The target is an antitoxin from Campylobacterota.

Target sequence: MQALNYTTARNSLKSIIDEVCDNNEEVIVTTKNDKSVVIMSLDEYNRTHAQLKRELKEAKEQIERGEYLGIDEAFDRVIAKYAD

Starting minibinder sequence: SLSREEIPRIKRELVREILRAARGVMGSEEEAEEFVAQVMIRLAQKNPSPYELIFNLRKVIEILKEEA

Backbone model:
């Protein structure tokens, strides 16, 4: 994942579009006021959408089988992983 | 990067929104809670950055609203 400031991204927009679309790579653009966006191809966005729908279906089926944890336990596991 | 206290607060706000959306597709509050928990686990298993995790959680909200 590549990161660019606003001025560079503005001057290189066509190249960024070509890169994200041709290589399925993501580009982050950051501004001086700490706003950030991600640029990705529409095709990658749609693939991510489909993949998440499959994950949601699998999670639902898991719950229907009685295979679950409480929400606080799930948060504790996720937070511990990203807090260190 | 987010502080230890900021991470739980931010995720609780997102979880509340996801729970509201999940109640539209699940049969009970308990099932909605466990569904959201399992989704969180599945997304975390991919080792995302905190920003990627938040992005994916917001995408889940969109998908659930479309299906509700």
């Amino acid at each position: 994942m590549q990161a660019l400031n606003y001025t560079t991204a503005r001057n290189s927009l066509k190249s960024i579009i070509d890169e994200v679309c041709d290589n399925n790579e993501e580009v982050i653009v950051t501004t001086k006021n700490d706003k950030s966006v991600v640029i990705m191809s529409l095709d990658e966005y749609n693939r991510t959408h489909a993949q998440l729908k499959r994950e949601l279906k699998e999670a639902k089926e898991q719950i229907e089988r009685g295979e679950y944890l409480g929400i606080d336990e799930a948060f504790d596991r996720v937070i511990a992983k990203y807090a260190d | 990067s987010l502080s230890r206290e900021e991470i739980p607060r931010i995720k609780r706000e997102l979880v509340r929104e996801i729970l509201r959306a999940a109640r539209g597709v699940m049969g009970s509050e308990e099932e909605a809670e466990e569904f959201v928990a399992q989704v969180m686990i599945r997304l975390a298993q991919k080792n995302p950055s905190p920003y990627e995790l938040i992005f994916n959680l917001r995408k889940v909200i969109e998908i659930l609203k479309e299906e509700a």

All structures and effects on binding here come from a computer model, not from measurement.

Is the binder predicted to hold the target more strongly when its Glu30 is mutated to His?

Result: No, it appears comparable. Position 30 lies in the binder's second helix, and neither side chain makes steady contact with the target, which probably explains why the lost charge matters so little. The starting sequence remains the best design so far.

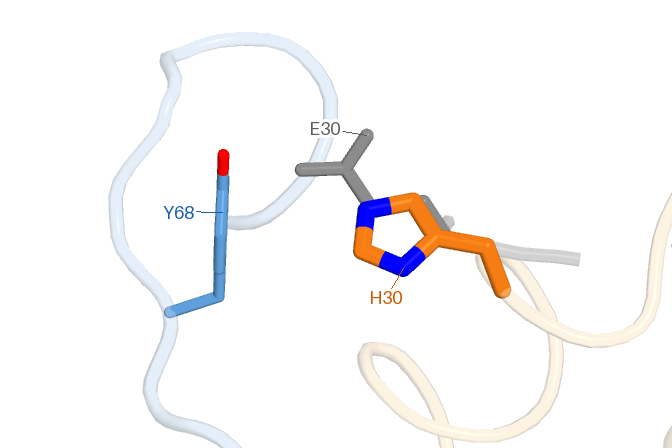
Glu30 to His with target Tyr68, showing the old side chain in gray, the new one in orange and the target residue in blue. The close-ups each come from a single predicted structure, whose polar contacts are dashed; the discussion ignores those that don't recur across predictions.

Does Val39 to Asn, also in the second helix, reduce the binder's predicted affinity?

Result: Yes, it reduces it. Val39 rests against target Leu56, whereas the model cannot place Asn39 with confidence. A plausible reading is that a polar amide is a poor partner for a leucine, which offers it no side-chain hydrogen bonds. Val39 stays.

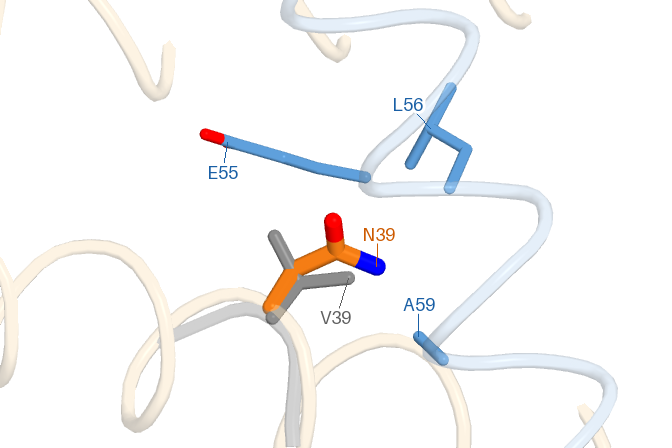
Val39 to Asn, with target Glu55, Leu56 and Ala59.

What consequence does Val15 to Leu, in the binder's first helix, have for binding?

Result: Essentially none; predicted binding is unchanged. Leucine touches the same target residues as valine, Ile71 and Phe75, so its extra carbon finds no new partner. Elsewhere, binder Lys59 loses its hydrogen bond to target His49. The mutation is set aside.

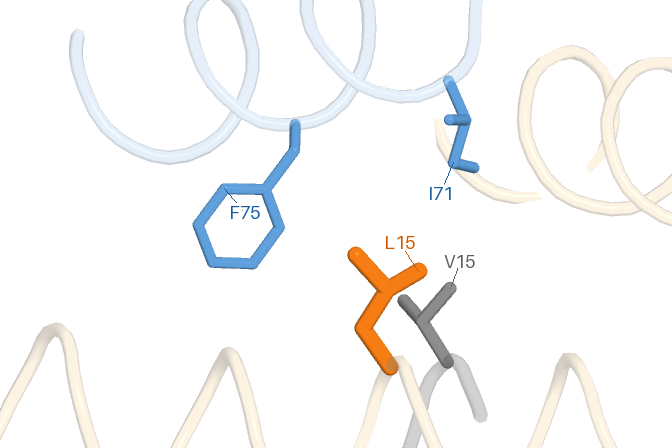
Val15 to Leu, with target Ile71 and Phe75.

Should we expect the binder to keep, gain or lose binding with Val15 to Met?

Result: It is likely to keep it. The longer, more flexible methionine stays against target Phe75 but gives up Ile71, and binder Phe35 loses touch with target Ala59. The model registers no clear cost or benefit, so the mutation is not kept.

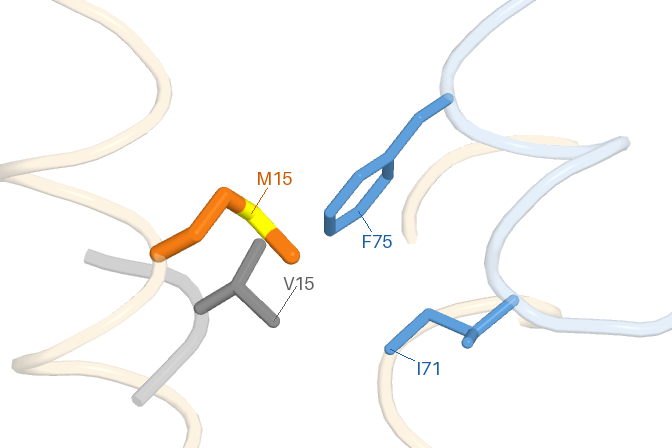
Val15 to Met, with target Ile71 and Phe75.

Is a variant with Lys59 to Leu, in the binder's third helix, predicted to bind more strongly?

Result: Yes, it appears to bind more strongly. Lysine lies against target Tyr45, His49 and Leu52 and hydrogen-bonds to the first two. Leucine gives up those bonds, keeps all three neighbors and adds Thr48. This patch seems to value nonpolar packing above hydrogen bonds, perhaps because partly burying a charge costs more than the bonds repay. The Leu59 variant becomes the best design so far, and the next step builds on it.

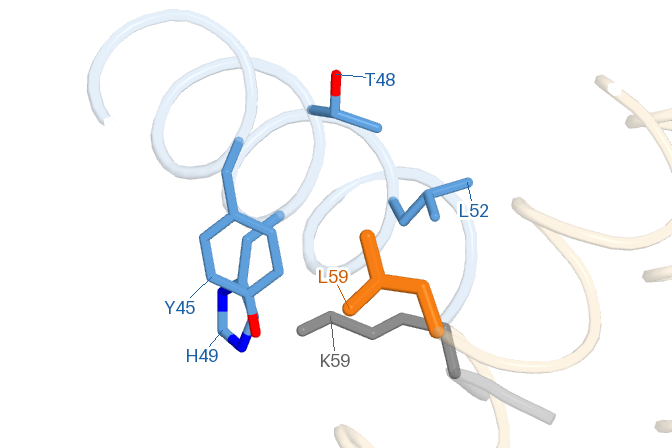
Lys59 to Leu, with target Tyr45, Thr48, His49 and Leu52.

Does Phe35 to Trp, in the second helix, lower the binder's affinity?

Result: Yes, the model predicts that it does. Both rings contact target Leu56, Ala59 and Lys60, and tryptophan even adds a hydrogen bond to the backbone of Leu56. However, binder Arg42 comes away from target Ala59, and the backbone of binder Pro48 loses its hydrogen bond to target Tyr82. The larger ring may shift how the two proteins sit together. Phe35 stays.

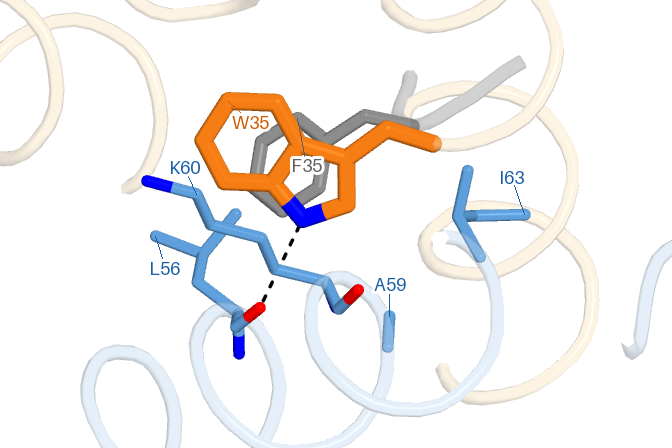
Phe35 to Trp, with target Leu56, Ala59, Lys60 and Ile63.

What does Tyr51 to Ile, early in the binder's third helix, do to binding?

Result: Little; computed binding is about the same. Tyrosine reaches target Met1 and Ile28, while the smaller isoleucine reaches only Ile28. Binder Met40 also loses contact with target Val78. The aromatic ring seems dispensable, but replacing it brings no advantage, so Tyr51 remains.

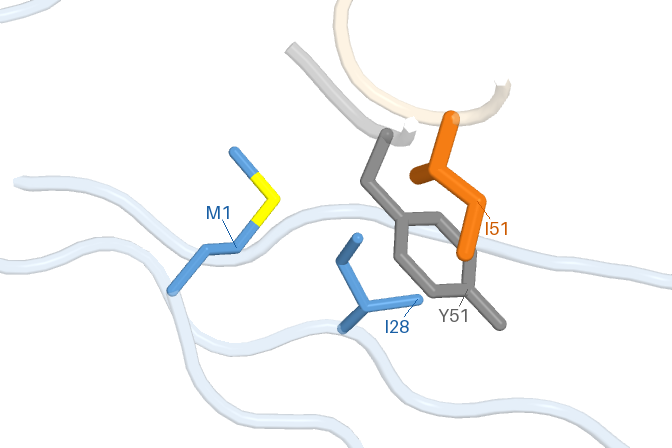
Tyr51 to Ile, with target Met1 and Ile28.

With Lys46 to Met, at the end of its second helix, is the binder expected to keep, gain or lose binding?

Result: It is expected to keep it. Lysine forms a salt bridge with target Glu55, and methionine replaces this with packing against Gln51, Leu52 and Glu55. The two kinds of interaction appear to be worth about the same here, and the design retains Lys46.

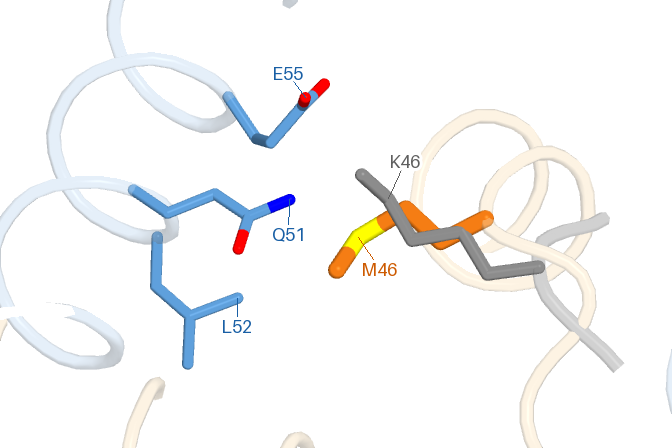
Lys46 to Met, with target Gln51, Leu52 and Glu55.

Is Ile7 to Leu, in the binder's first helix, predicted to strengthen binding?

Result: No, the two appear comparable. Isoleucine only grazes target Ile79, and leucine has no steady partner, so little seems to be at stake. Farther off, binder Glu34 gains contact with target Ile63, while the backbone of binder Pro48 loses its bond to target Tyr82. Ile7 stays.

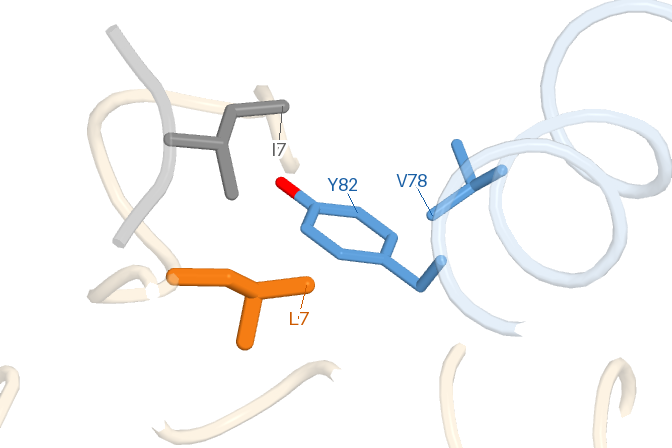
Ile7 to Leu, with the old binder laid onto the new pose and target Val78 and Tyr82 drawn.

Does Arg12 to Glu, a charge reversal in the first helix, reduce the binder's affinity?

Result: No, it leaves predicted affinity about where it is. Arginine just brushes target Phe75, and glutamate makes no lasting contact, so the charge probably faces mostly water. Binder Leu43 picks up a contact with target Leu52 to no evident benefit, and the mutation is dropped.

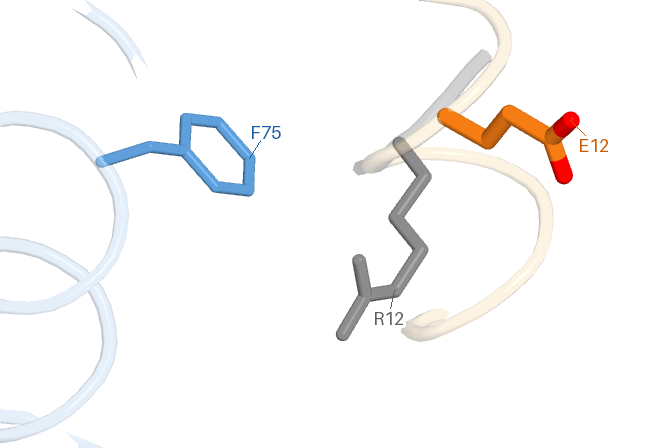
Arg12 to Glu, with target Phe75.

What consequence does Val15 to Arg have for the binder's hold on the target?

Result: Predicted binding becomes stronger. In the best design so far, Val15 no longer has a steady target contact. Arginine lies along target Ile71 and Phe75 and forms a salt bridge with Asp72. Binder Leu19, Glu34 and Ala44 also gain contacts, with target Ile71, Ile63 and Val78 respectively.

Leucine and methionine, tried in the starting design, offer only nonpolar contact and bring no gain. That suggests the advantage lies in pairing a long hydrocarbon stem with a positive tip that reaches the aspartate. Arg15 is carried forward alongside Leu59.

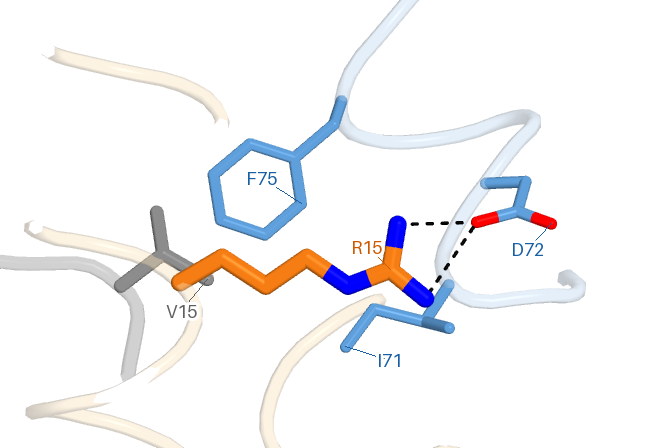
Val15 to Arg, with target Ile71, Asp72 and Phe75.

Is the binder likely to keep, gain or lose binding with Leu59 to Arg?

Result: It is predicted to lose some binding. Arginine hydrogen-bonds to target Thr48 and the backbone of Tyr45, and keeps all of leucine's packing partners except His49. Binder Val60 also parts from target Leu52. As with lysine, hydrogen bonds apparently do not make up for placing a long, charged side chain in this patch. Leu59 stays.

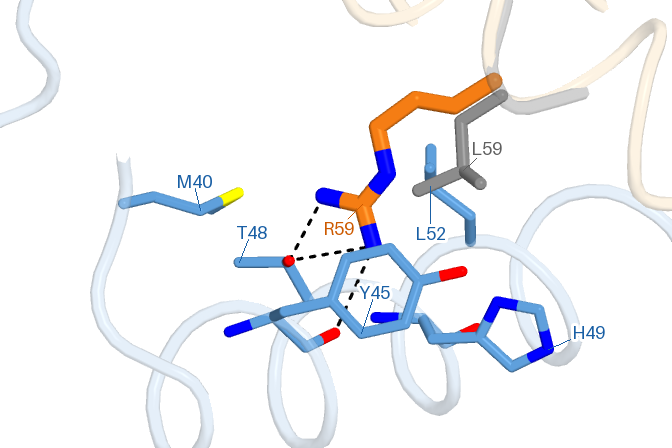
Leu59 to Arg, with target Met40, Tyr45, Thr48, His49 and Leu52.

Is a variant with Ile41 to Glu, in the binder's second helix, predicted to bind more strongly?

Result: No, it appears to bind far more weakly. Isoleucine sits among target Leu69, Ala74 and Arg77. Glutamate still touches Leu69 and forms a salt bridge with Arg77, but loses the packing against Ala74 and Arg77. Hydrogen bonds from binder Gln38 to target Gln62 and from binder Asn47 to target Lys81 also disappear. The likely problem is a charge in a largely nonpolar site, at a cost that one salt bridge cannot cover. Ile41 stays.

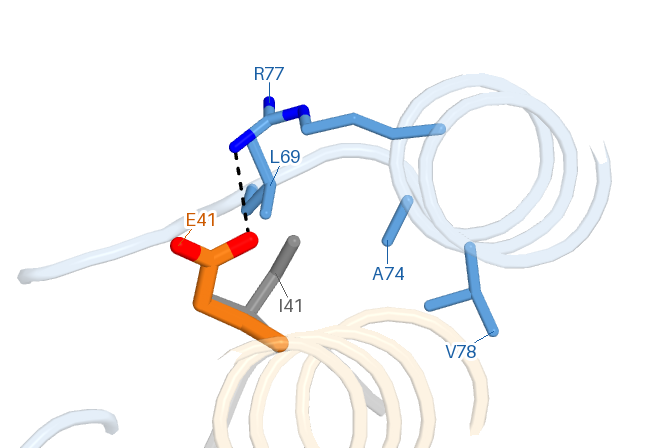
Ile41 to Glu, with target Leu69, Ala74, Arg77 and Val78.

Does Leu19 to Phe, in the first helix, reduce the binder's affinity?

Result: Yes, modelled affinity falls. Leucine touches target Ile71, whereas phenylalanine, despite its size, finds no steady contact. The rigid ring may not fit where leucine does. A contact gained between binder Met26 and target Lys60 does not compensate, and Leu19 is retained.

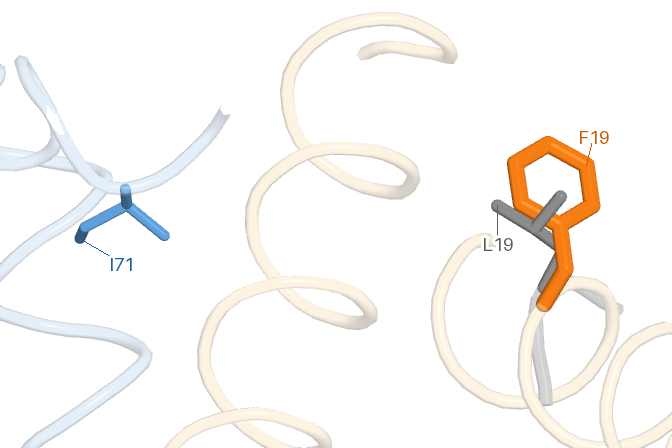
Leu19 to Phe, with target Ile71.

How does Glu34 to Lys, in the binder's second helix, affect binding?

Result: Binding is predicted to become stronger. Both side chains rest against target Ile63 and Tyr68, so the direct contacts do not explain the gain. The difference shows up one helical turn away, where binder Gln38 trades its packing against target Gln62 for Tyr68 and gains hydrogen bonds to the backbone of target Glu67 and Leu69. One possibility is that a positive charge sits more comfortably near Glu67, letting that target loop settle against the helix. Lys34 joins Arg15 and Leu59 in the best design so far.

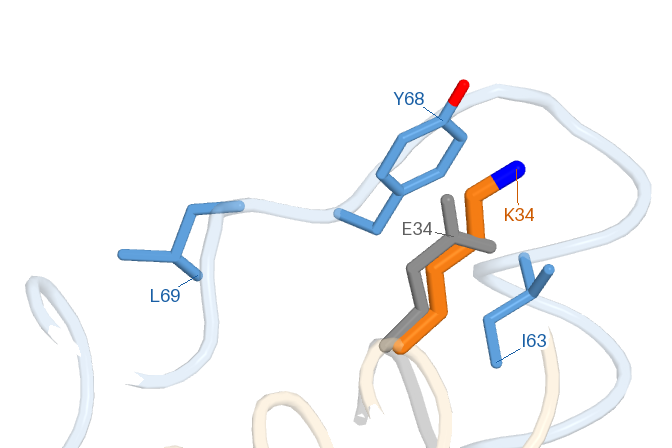
Glu34 to Lys, with target Ile63, Tyr68 and Leu69.

Would the binder keep, gain or lose binding with Leu43 to His, in its second helix?

Result: It is expected to lose some binding. Leucine lies against target Glu55, while histidine meets Leu52 instead. Binder Ile41 gains contact with target Leu69, and binder Phe35 loses target Ala59. These exchanges give no clear explanation, though a more polar ring may suit the space less well than leucine. Leu43 stays.

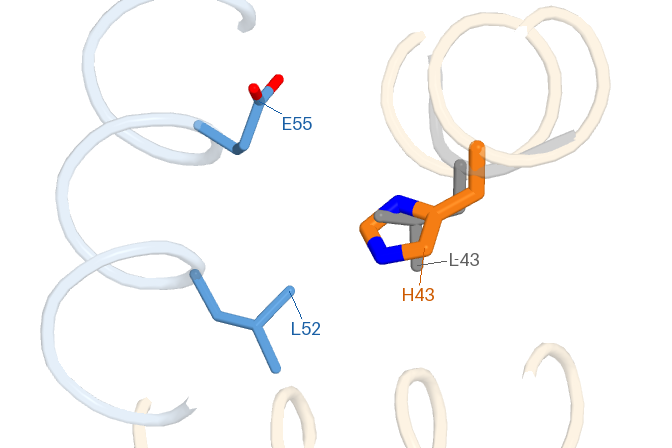
Leu43 to His, with target Leu52 and Glu55.

Is the binder predicted to bind more tightly with Leu19 to Val?

Result: No, it appears comparable. The shorter valine only just reaches target Ile71, while binder Ala37 gains a contact with target Leu69. Since loosening the Ile71 contact costs so little, phenylalanine's trouble at this position may owe more to bulk or shape. Leu19 remains.

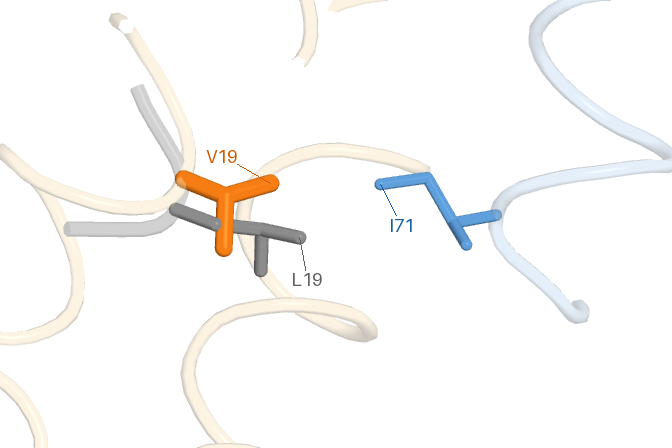
Leu19 to Val, with target Ile71.

Does Gln38 to Asp, in the second helix, reduce the binder's affinity?

Result: Yes, it reduces the predicted affinity. Glutamine hydrogen-bonds to target Gln62 and the backbone of Glu67 and Leu69, while nestling against Ala59, Ile63 and Tyr68. Aspartate keeps only the Tyr68 contact. Binder Arg42 also loses its salt bridge to target Glu55, and new contacts elsewhere do not make up the difference. Aspartate is shorter and its charged side chain cannot donate hydrogen bonds, which probably explains why the network comes apart. Gln38 stays.

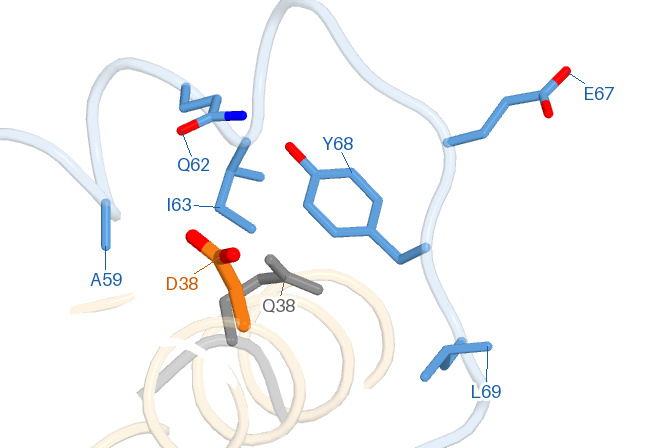
Gln38 to Asp, with target Ala59, Gln62, Ile63, Glu67, Tyr68 and Leu69.

The best design overall combines Val15 to Arg, Glu34 to Lys and Lys59 to Leu. It is predicted to bind far better than the starting design, and the model is confident in its interface.

Final sequence: SLSREEIPRIKRELRREILRAARGVMGSEEEAEKFVAQVMIRLAQKNPSPYELIFNLRLVIEILKEEA

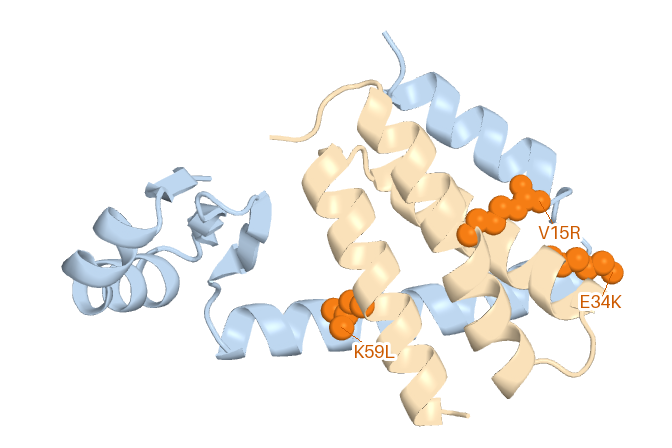
The whole final complex, with the target in pale blue, the binder in pale orange and the side chains that differ from the start as orange spheres.

What does this target want from a binder? The predictions favor a nonpolar core on the binder's second and third helices. That means leucine at 59 against target Tyr45, Thr48, His49 and Leu52, Phe35 and Val39 around target Leu56, and Ile41 against target Ala74 and Arg77. Binder Val36, Met40, Val60, Ile63 and Leu64 extend this surface in the model, although no step tests them.

Around that core, the predictions favor polar side chains with reach: arginine at binder position 15 to pair with target Asp72, glutamine at 38 to bond with the target backbone at Glu67 and Leu69, and lysine over glutamate at 34. Binder position 19 accepts leucine or valine, and positions 7, 12, 30, 46 and 51 tolerate the mutations tried.

The binder changes they disfavor are glutamate at 41 above all, along with lysine or arginine at 59, asparagine at 39, histidine at 43, aspartate at 38, and the added bulk of tryptophan at 35 or phenylalanine at 19. On this target, a new hydrogen bond or salt bridge appears to help only when the nonpolar packing around it survives.